# Shaping a minibinder against the sheet of a SnoaL-like protein

A phenylalanine stands in a loop beside a largely hydrophobic stretch of beta sheet, marking one end of the binding site on this SnoaL-like domain-containing protein from Actinomycetes. The structures and binding outcomes discussed here are all computed, not measured.

Target: MSTQLTQERVLAAYEALGSGDPAVIGQYWDADMTWLAAGDGRVSGVHKGIDGFLGFMKTMGEVTGGSLAMERTGLLVGEDLAVVLTHNTAHRADDPSTTLSIDEVHYLRWRDGKIVEGKGAMFGDGTGEFSRFVG

Starting 69-residue minibinder: SELEELLEELKKLVEETGDEEFEQLLRLFEQVAEAMKTGTPSANVDISEETLEELIKFFIDEVREFINQ

Predicted starting complex, target first:
């Protein structure tokens, strides 16, 4: 029996998140998970539970008008920890000339085949840029 | 090498913390770096050496902030 975390499992978790379907998402993201969003803006801090995390994502969808694009630029997978690097772009729905272009690090702790803790942070001056973008 | 120097610096900082999460992260970076050094293929690694160095520099700063809080 193998329960070893794999690249395929990590990528599937992101695909599930993109589906928007709570039943699919719950296969990879634990109901009691936490997400720490970087910065000092209105979405920054700890989002508790899968509902809190989905609320955070819904806010990002509203702010960007669905324009958020994520390109994976790196992936490291350990036994119960994954580190995912992404390049994210977006523009404000209410002002498309206000744009976001940042490099993020997602730190994902896994337990029993599901993500129980996630943290998002940004390289360089990206935390400030993210905070200003979201407002 | 720069990668080895960065890893040594991170190791010293992480050891100072005693933090289990930082220790797990350090072990992962050490495994990835060893795979790159030996040319050993790894299904669990999809990152360039340059990007790994940037990531390690990022976490050095994170650990320093943790120590100073």
């Amino acid at each position: 029996m193998s329960t070893q975390l794999t690249q395929e499992r990590v990528l599937a978790a992101y695909e599930a998140l993109g589906s928007g379907d709570p039943a699919v998402i719950g296969q990879y993201w634990d109901a009691d998970m936490t997400w720490l969003a970087a910065g000092d803006g209105r979405v920054s801090g700890v989002h508790k539970g899968i509902d809190g995390f989905l609320g955070f994502m819904k806010t990002m969808g509203e702010v960007t008008g669905g324009s958020l694009a994520m390109e994976r630029t790196g992936l490291l997978v350990g036994e119960d920890l994954a580190v995912v690097l992404t390049h994210n772009t977006a523009h404000r729905a209410d002002d498309p000339s206000t744009t976001l272009s940042i490099d993020e690090v997602h730190y994902l702790r896994w337990r029993d085949g599901k993500i129980v803790e996630g943290k998002g942070a940004m390289f360089g001056d990206g935390t400030g840029e993210f905070s200003r973008f979201v407002g | 090498s720069e990668l080895e120097e960065l890893l040594e610096e991170l190791k010293k900082l992480v050891e100072e913390t005693g933090d289990e999460e930082f220790e797990q992260l350090l072990r992962l970076f050490e495994q990835v770096a060893e795979a790159m050094k030996t040319g050993t293929p790894s299904a669990n690694v999809d990152i360039s050496e340059e990007t790994l160095e940037e990531l390690i520099k990022f976490f050095i700063d994170e650990v320093r902030e943790f120590i100073n809080q």

The binder lays helices 2 and 3 across the sheet, while the loop between them forms backbone hydrogen bonds with target L75 and V77. Each round starts from the best design so far and is compared with it. Residues belong to the binder unless labelled as the target's.

## Round 1: E21→D, L28→I

In helix 2, E21 forms a salt bridge with target K119, and L28 rests on target L76. The predicted effect is negative. D21 pairs with target R109 instead, and I28 touches target L76 and G78, while L55 loses target L76. Either the shorter acid or the beta-branched isoleucine could be responsible.

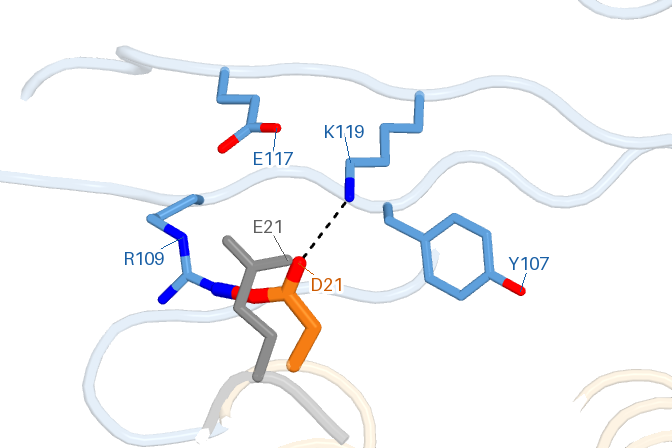
E21→D near target R109 and K119, with the old side chain gray, the new one orange and target residues blue. Throughout, dashed lines are the polar contacts of just the one model drawn; the description keeps to bonds found in a majority of the models.

## Round 2: L28→V, A43→S

L28 lies against target L76, and the backbone of loop residue A43 hydrogen-bonds to target Q7. The pair is predicted to impair binding, and no reliable binding mode emerges. Valine may be too short to cover the target leucine, though the serine's part is unknown.

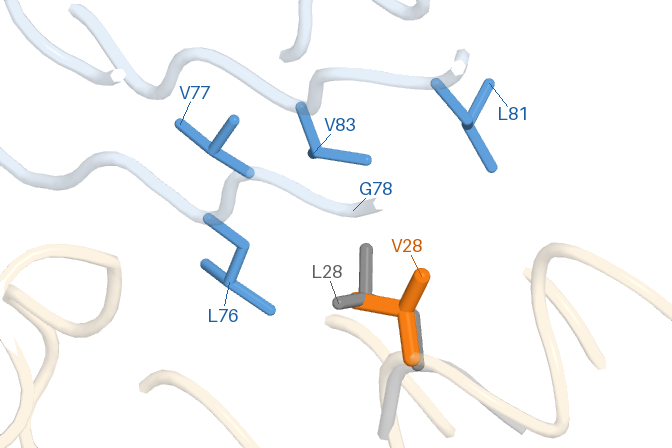
L28→V beside target L76, G78 and L81.

## Round 3: F58→L

F58, in helix 3, contacts target V105, A121 and F123. Leucine here is computed to be favorable and is carried forward. It keeps target V105 and F123 but gives up A121. Lost contact hardly explains a gain; perhaps the smaller hydrophobe fits more comfortably.

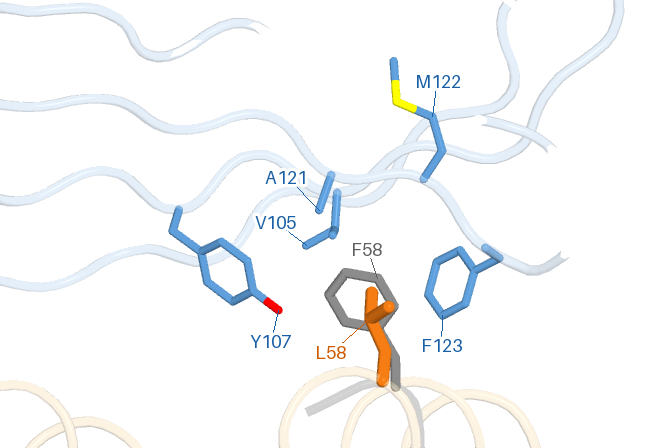
F58→L among target V105, A121 and F123.

## Round 4: L25→R, L28→E, L58→M

L25 touches target L81 and Y107, L28 covers target L76, and L58 meets target V105 and F123. The predicted effect is strongly negative. R25 sits near the like-charged target K119, and E28 leaves target L76 to approach the acidic target D80. M58 adds target A121. Trading hydrophobic contact for charge repulsion is the likeliest cost.

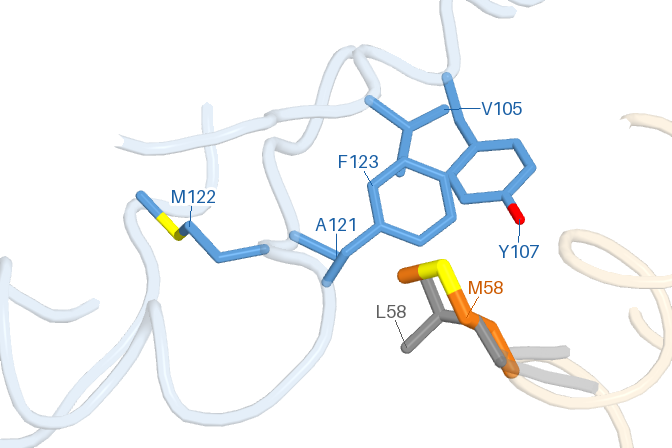
L58→M next to target V105, A121 and F123.

## Round 5: N44→L, L55→K

Loop residue N44 lies against target V77 and pairs with its backbone, while L55 in helix 3 contacts target V83, V105 and F123. These substitutions are predicted to impair binding severely, leaving the binder without a dependable placement. Burying lysine's charge among hydrophobes is a plausible cause, though L44 may contribute.

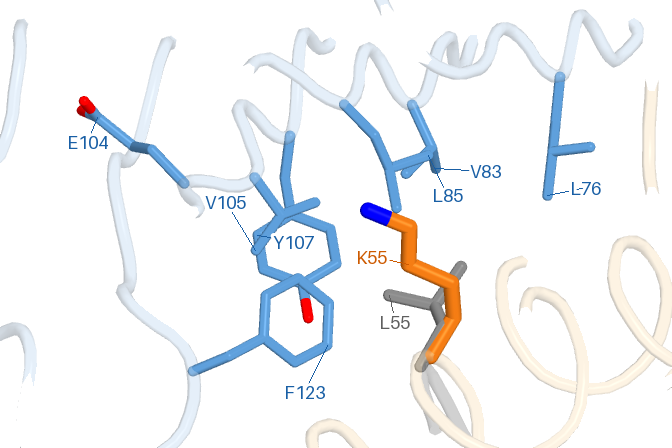
L55→K, laid onto the earlier design's pose, near target V83, V105 and F123.

## Round 6: V32→A, E54→D

V32 in helix 2 touches target L76, and E54 in helix 3 leans on target F123. The predicted effect is strongly positive, and both are carried forward.

A32 only grazes target L76, and D54 still meets target F123. In the loop, V45 now reaches target L76 and I47 adds target G74 and L75, although A43 loses its hydrogen bond. A smaller residue at 32 may let the loop settle onto the sheet, but the substitutions are not tested separately.

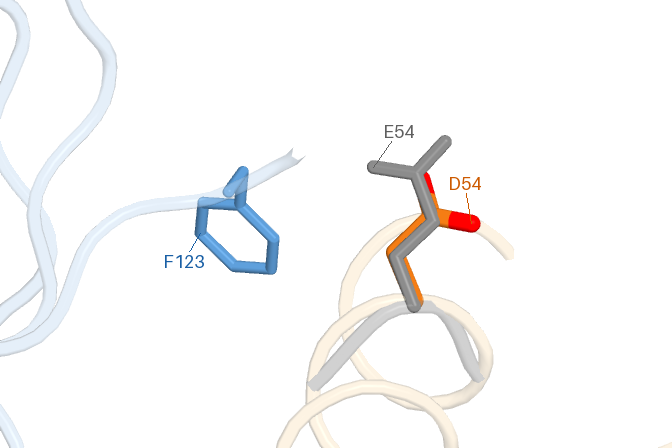
E54→D beside target F123.

## Round 7: E23→Q

E23 in helix 2 has no lasting contact with the target. Predicted binding is essentially unchanged, so E23 stays. Q23 makes no steady contact either, and neighboring E21 and Q24 lose their contacts with target R109 at little apparent cost.

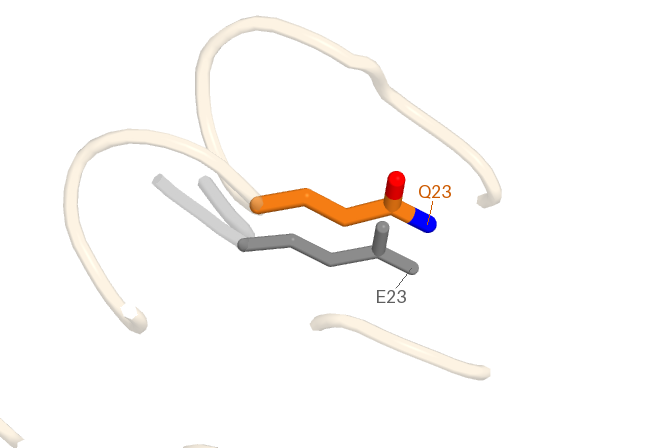
E23→Q, with no target residue close enough to draw.

## Round 8: A32→V, N44→G

A32 brushes target L76, and N44 meets target V77 through both packing and backbone pairing. This combination is computed to be highly unfavorable. V32 regains target L76 as V45 loses it, consistent with the two competing for space. G44 keeps the backbone bond but loses the packing, and may also loosen the loop.

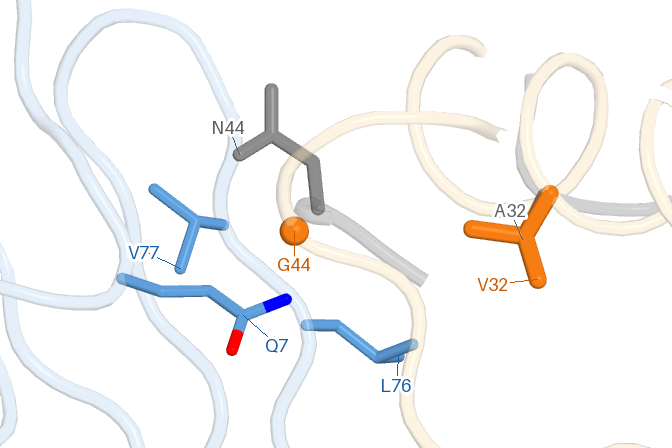
N44→G and A32→V near target L76 and V77.

## Round 9: L52→T, L55→F, L58→M

In helix 3, L52 skims target L76, L55 contacts target V83, V105 and F123, and L58 meets target V105, M122 and F123. Predicted binding suffers greatly. F55 adds target L85 and Y107, but T52 has no steady contact, M58 drops target M122, and F29 loses target L76. The bulky ring may displace other packing, though any of the substitutions could matter.

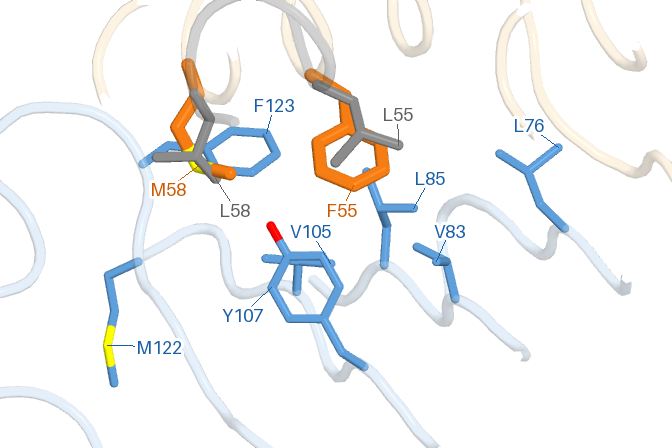
L55→F and L58→M against target V83, V105, Y107 and F123.

## Round 10: V45→A, I47→Y

Both loop residues touch target L76, and I47 also reaches target G74 and L75. The predicted effect is sharply negative, with no trustworthy model of the complex. Shrinking one side chain while enlarging the other probably spoils the loop's fit.

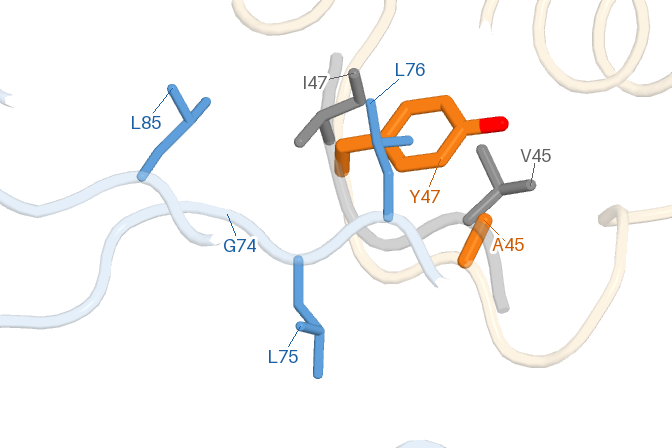
I47→Y and V45→A by target G74, L75 and L76.

## Round 11: L25→V, N44→M, L55→M

L25 contacts target L81 and Y107, N44 contacts target V77, and L55 contacts target V83, V105 and F123. Together these are predicted to impair binding badly. V25 retains its partners, but M44 keeps only the backbone bond, and M55 shifts from target V105 and F123 toward L76 and L85. Shape seems to matter as well as hydrophobicity.

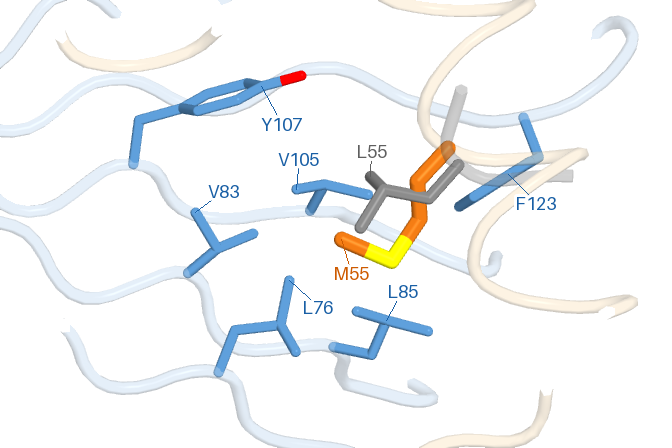
M55 from L55→M among target L76, V83, L85 and V105.

## Round 12: Q24→F

Q24 in helix 2 hydrogen-bonds to target R109. The substitution is computed to be unfavorable. Phenylalanine cannot make that bond and only brushes target L81, suggesting that this charged rim prefers a polar partner.

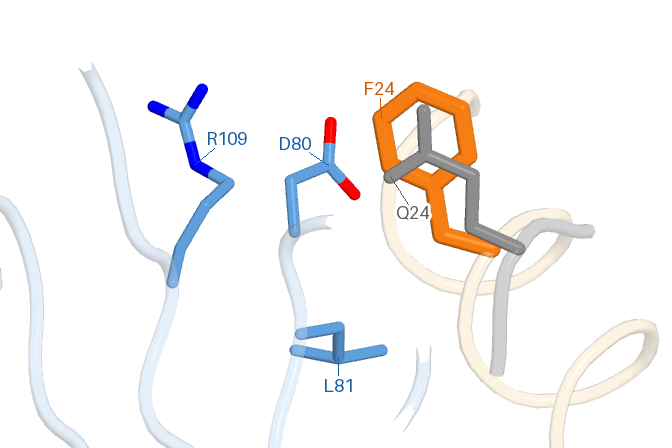
Q24→F near target D80, L81 and R109.

## Round 13: Q24→E, N44→K, D54→A

Q24 bonds to target R109, N44 pairs with target V77, and D54 touches target F123. The predicted effect is neutral, and nothing is kept. E24 gains a salt bridge with target R109 and contact with target L81, but lies near the acidic target D80. K44 preserves the target V77 contacts and bonds to the backbone of target L5, while A54 still touches target F123. Gains and losses may cancel.

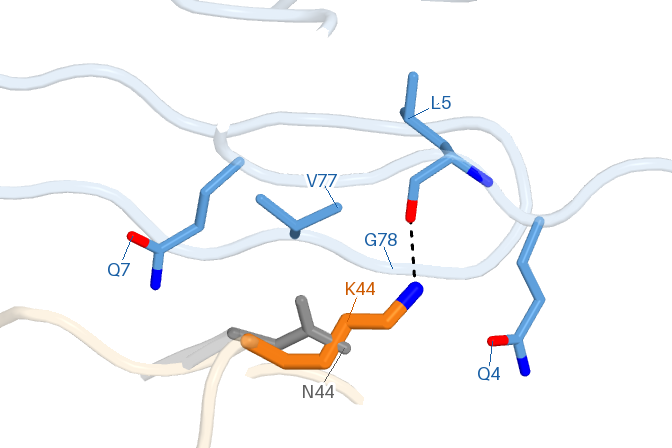
N44→K beside target L5, Q7 and V77.

## Round 14: Q31→R

Q31 in helix 2 makes no steady target contact. Predicted binding stays about level, and Q31 remains. Arginine only just reaches target E79, probably too loosely for the opposite charges to help.

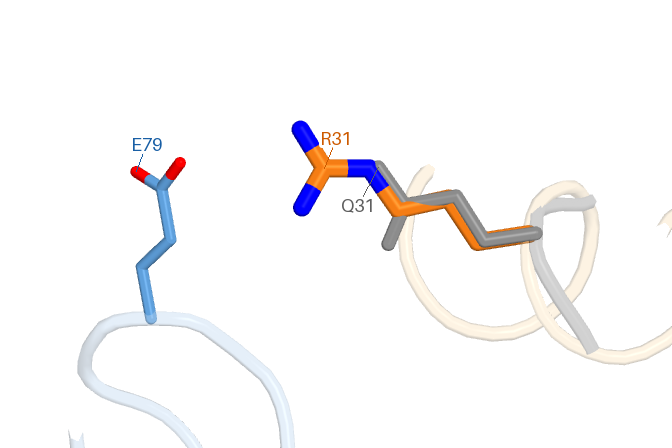
Q31→R near target E79.

## Round 15: A32→Y, L55→R

A32 lightly touches target L76, and L55 sits against target V83, V105 and F123. The pair is computed to be very unfavorable, and the binder's position becomes uncertain. Tyrosine could crowd the loop, while arginine would bring charge onto a nonpolar surface.

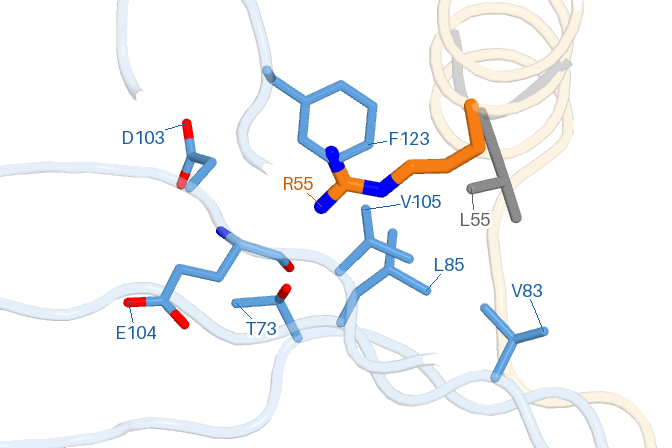
L55→R, laid onto the earlier design's pose, near target V83, L85 and V105.

## Round 16: L58→H, E62→Q

L58 contacts target V105, M122 and F123, while E62, farther along helix 3, lies against target Y107 and hydrogen-bonds to it. The predicted effect is negative. H58 retains only target F123, Q62 keeps only the hydrogen bond, and L55 loses target V105. Histidine's polarity may be what uncovers that valine.

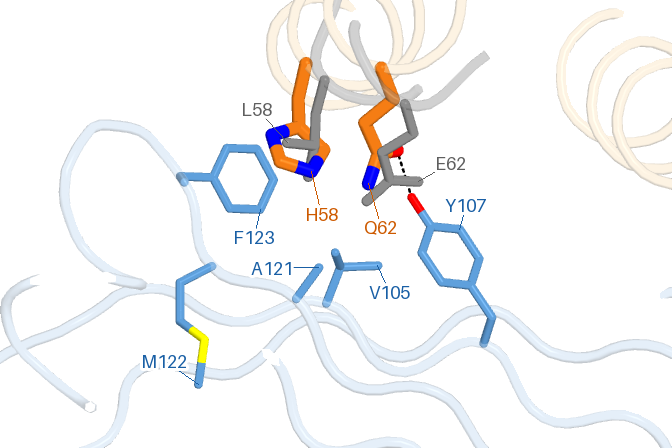
L58→H and E62→Q near target V105, Y107 and F123.

## Round 17: L55→H

L55 contacts target V83, V105 and F123. This lone substitution is predicted to impair binding greatly. H55 touches target L85, V105, Y107 and F123 and even hydrogen-bonds to Y107, but leaves target V83. The new bond apparently cannot repay placing a polar ring where leucine fitted.

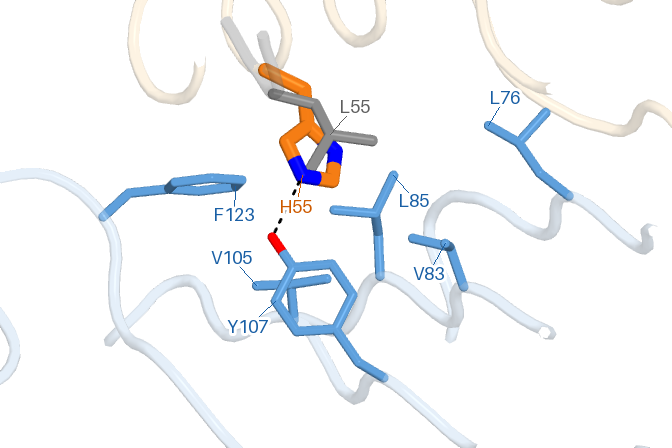
L55→H among target V83, V105, Y107 and F123.

## Round 18: Q24→E, M36→I, E62→Q

Q24 bonds to target R109, M36 in helix 2 has no steady target contact, and E62 touches and bonds to target Y107. The set is predicted to improve binding, and all three are carried forward.

E24 forms a salt bridge with target R109 and contacts target L81. Q62 preserves both interactions with target Y107, and I36 stays off the interface. The salt bridge is a tempting explanation, but it also appears in round 13 without a net gain, so credit remains shared.

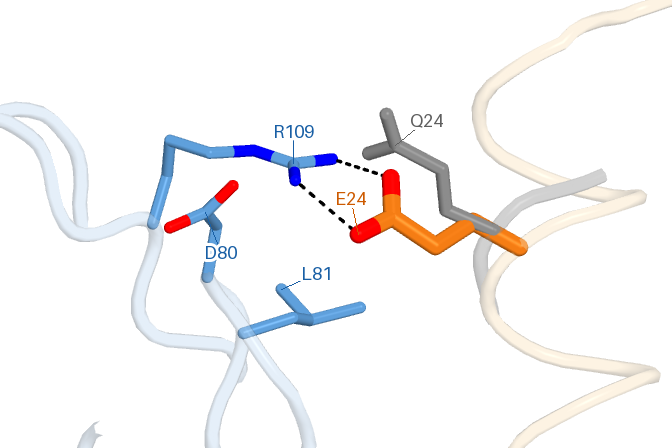
Q24→E beside target D80, L81 and R109.

## Round 19: I47→K, D54→E, L58→N

I47 rests on target L76 and L85, while D54 and L58 touch target F123. The predicted effect is heavily negative, and no convincing complex forms. Replacing two interface hydrophobes with charged or polar residues probably outweighs lengthening the acid.

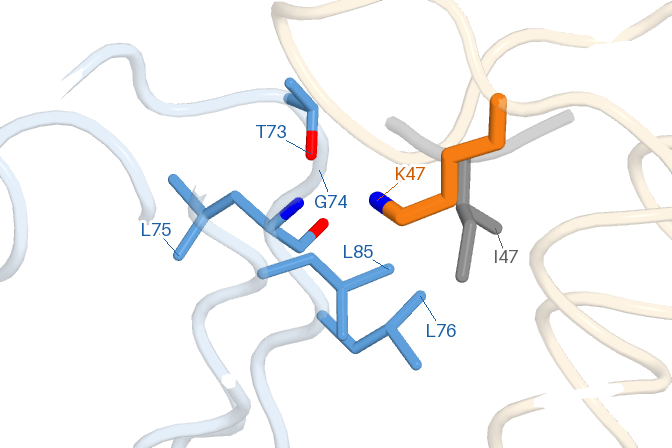
I47→K near target L76 and L85.

## What the predictions favor

The best design comes from round 18 and is predicted to bind far better than the start, with a confidently modelled interface. It carries Q24→E, V32→A, M36→I, E54→D, F58→L and E62→Q.

Final design: SELEELLEELKKLVEETGDEEFEELLRLFEQAAEAIKTGTPSANVDISEETLEDLIKLFIDQVREFINQ

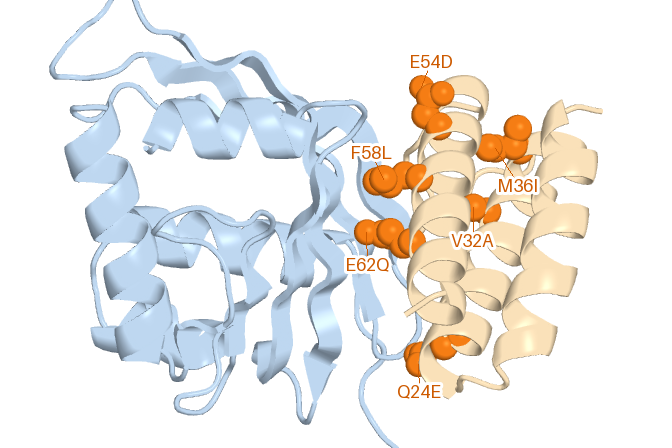
The final complex, with the target pale blue, the binder pale orange and side chains that differ from the start as orange spheres.

The predictions favor well-fitted hydrophobes across the sheet. L28, F29, a small A32, V45 and I47 surround target L76, while L25 covers target L81 and Y107. L55 meets target V83, L85 and V105, and every variant replacing it fares far worse, though only histidine is tested alone. Beside target F123, leucine at 58 is preferred to phenylalanine.

Polar interactions belong around this patch. The favored design pairs the backbones of N44 and D46 with target V77 and L75, sets E21 and E24 against target K119 and R109, and bonds Q62 to target Y107. Positions 23 and 31 tolerate the polar substitutions tried.

The patterns to avoid, mostly inferred from combined substitutions, are charged or polar residues at 25, 28, 47, 55 and 58, added bulk at 32, 47 or 55, and phenylalanine at 24. Extra contacts alone do not make a better predicted binder.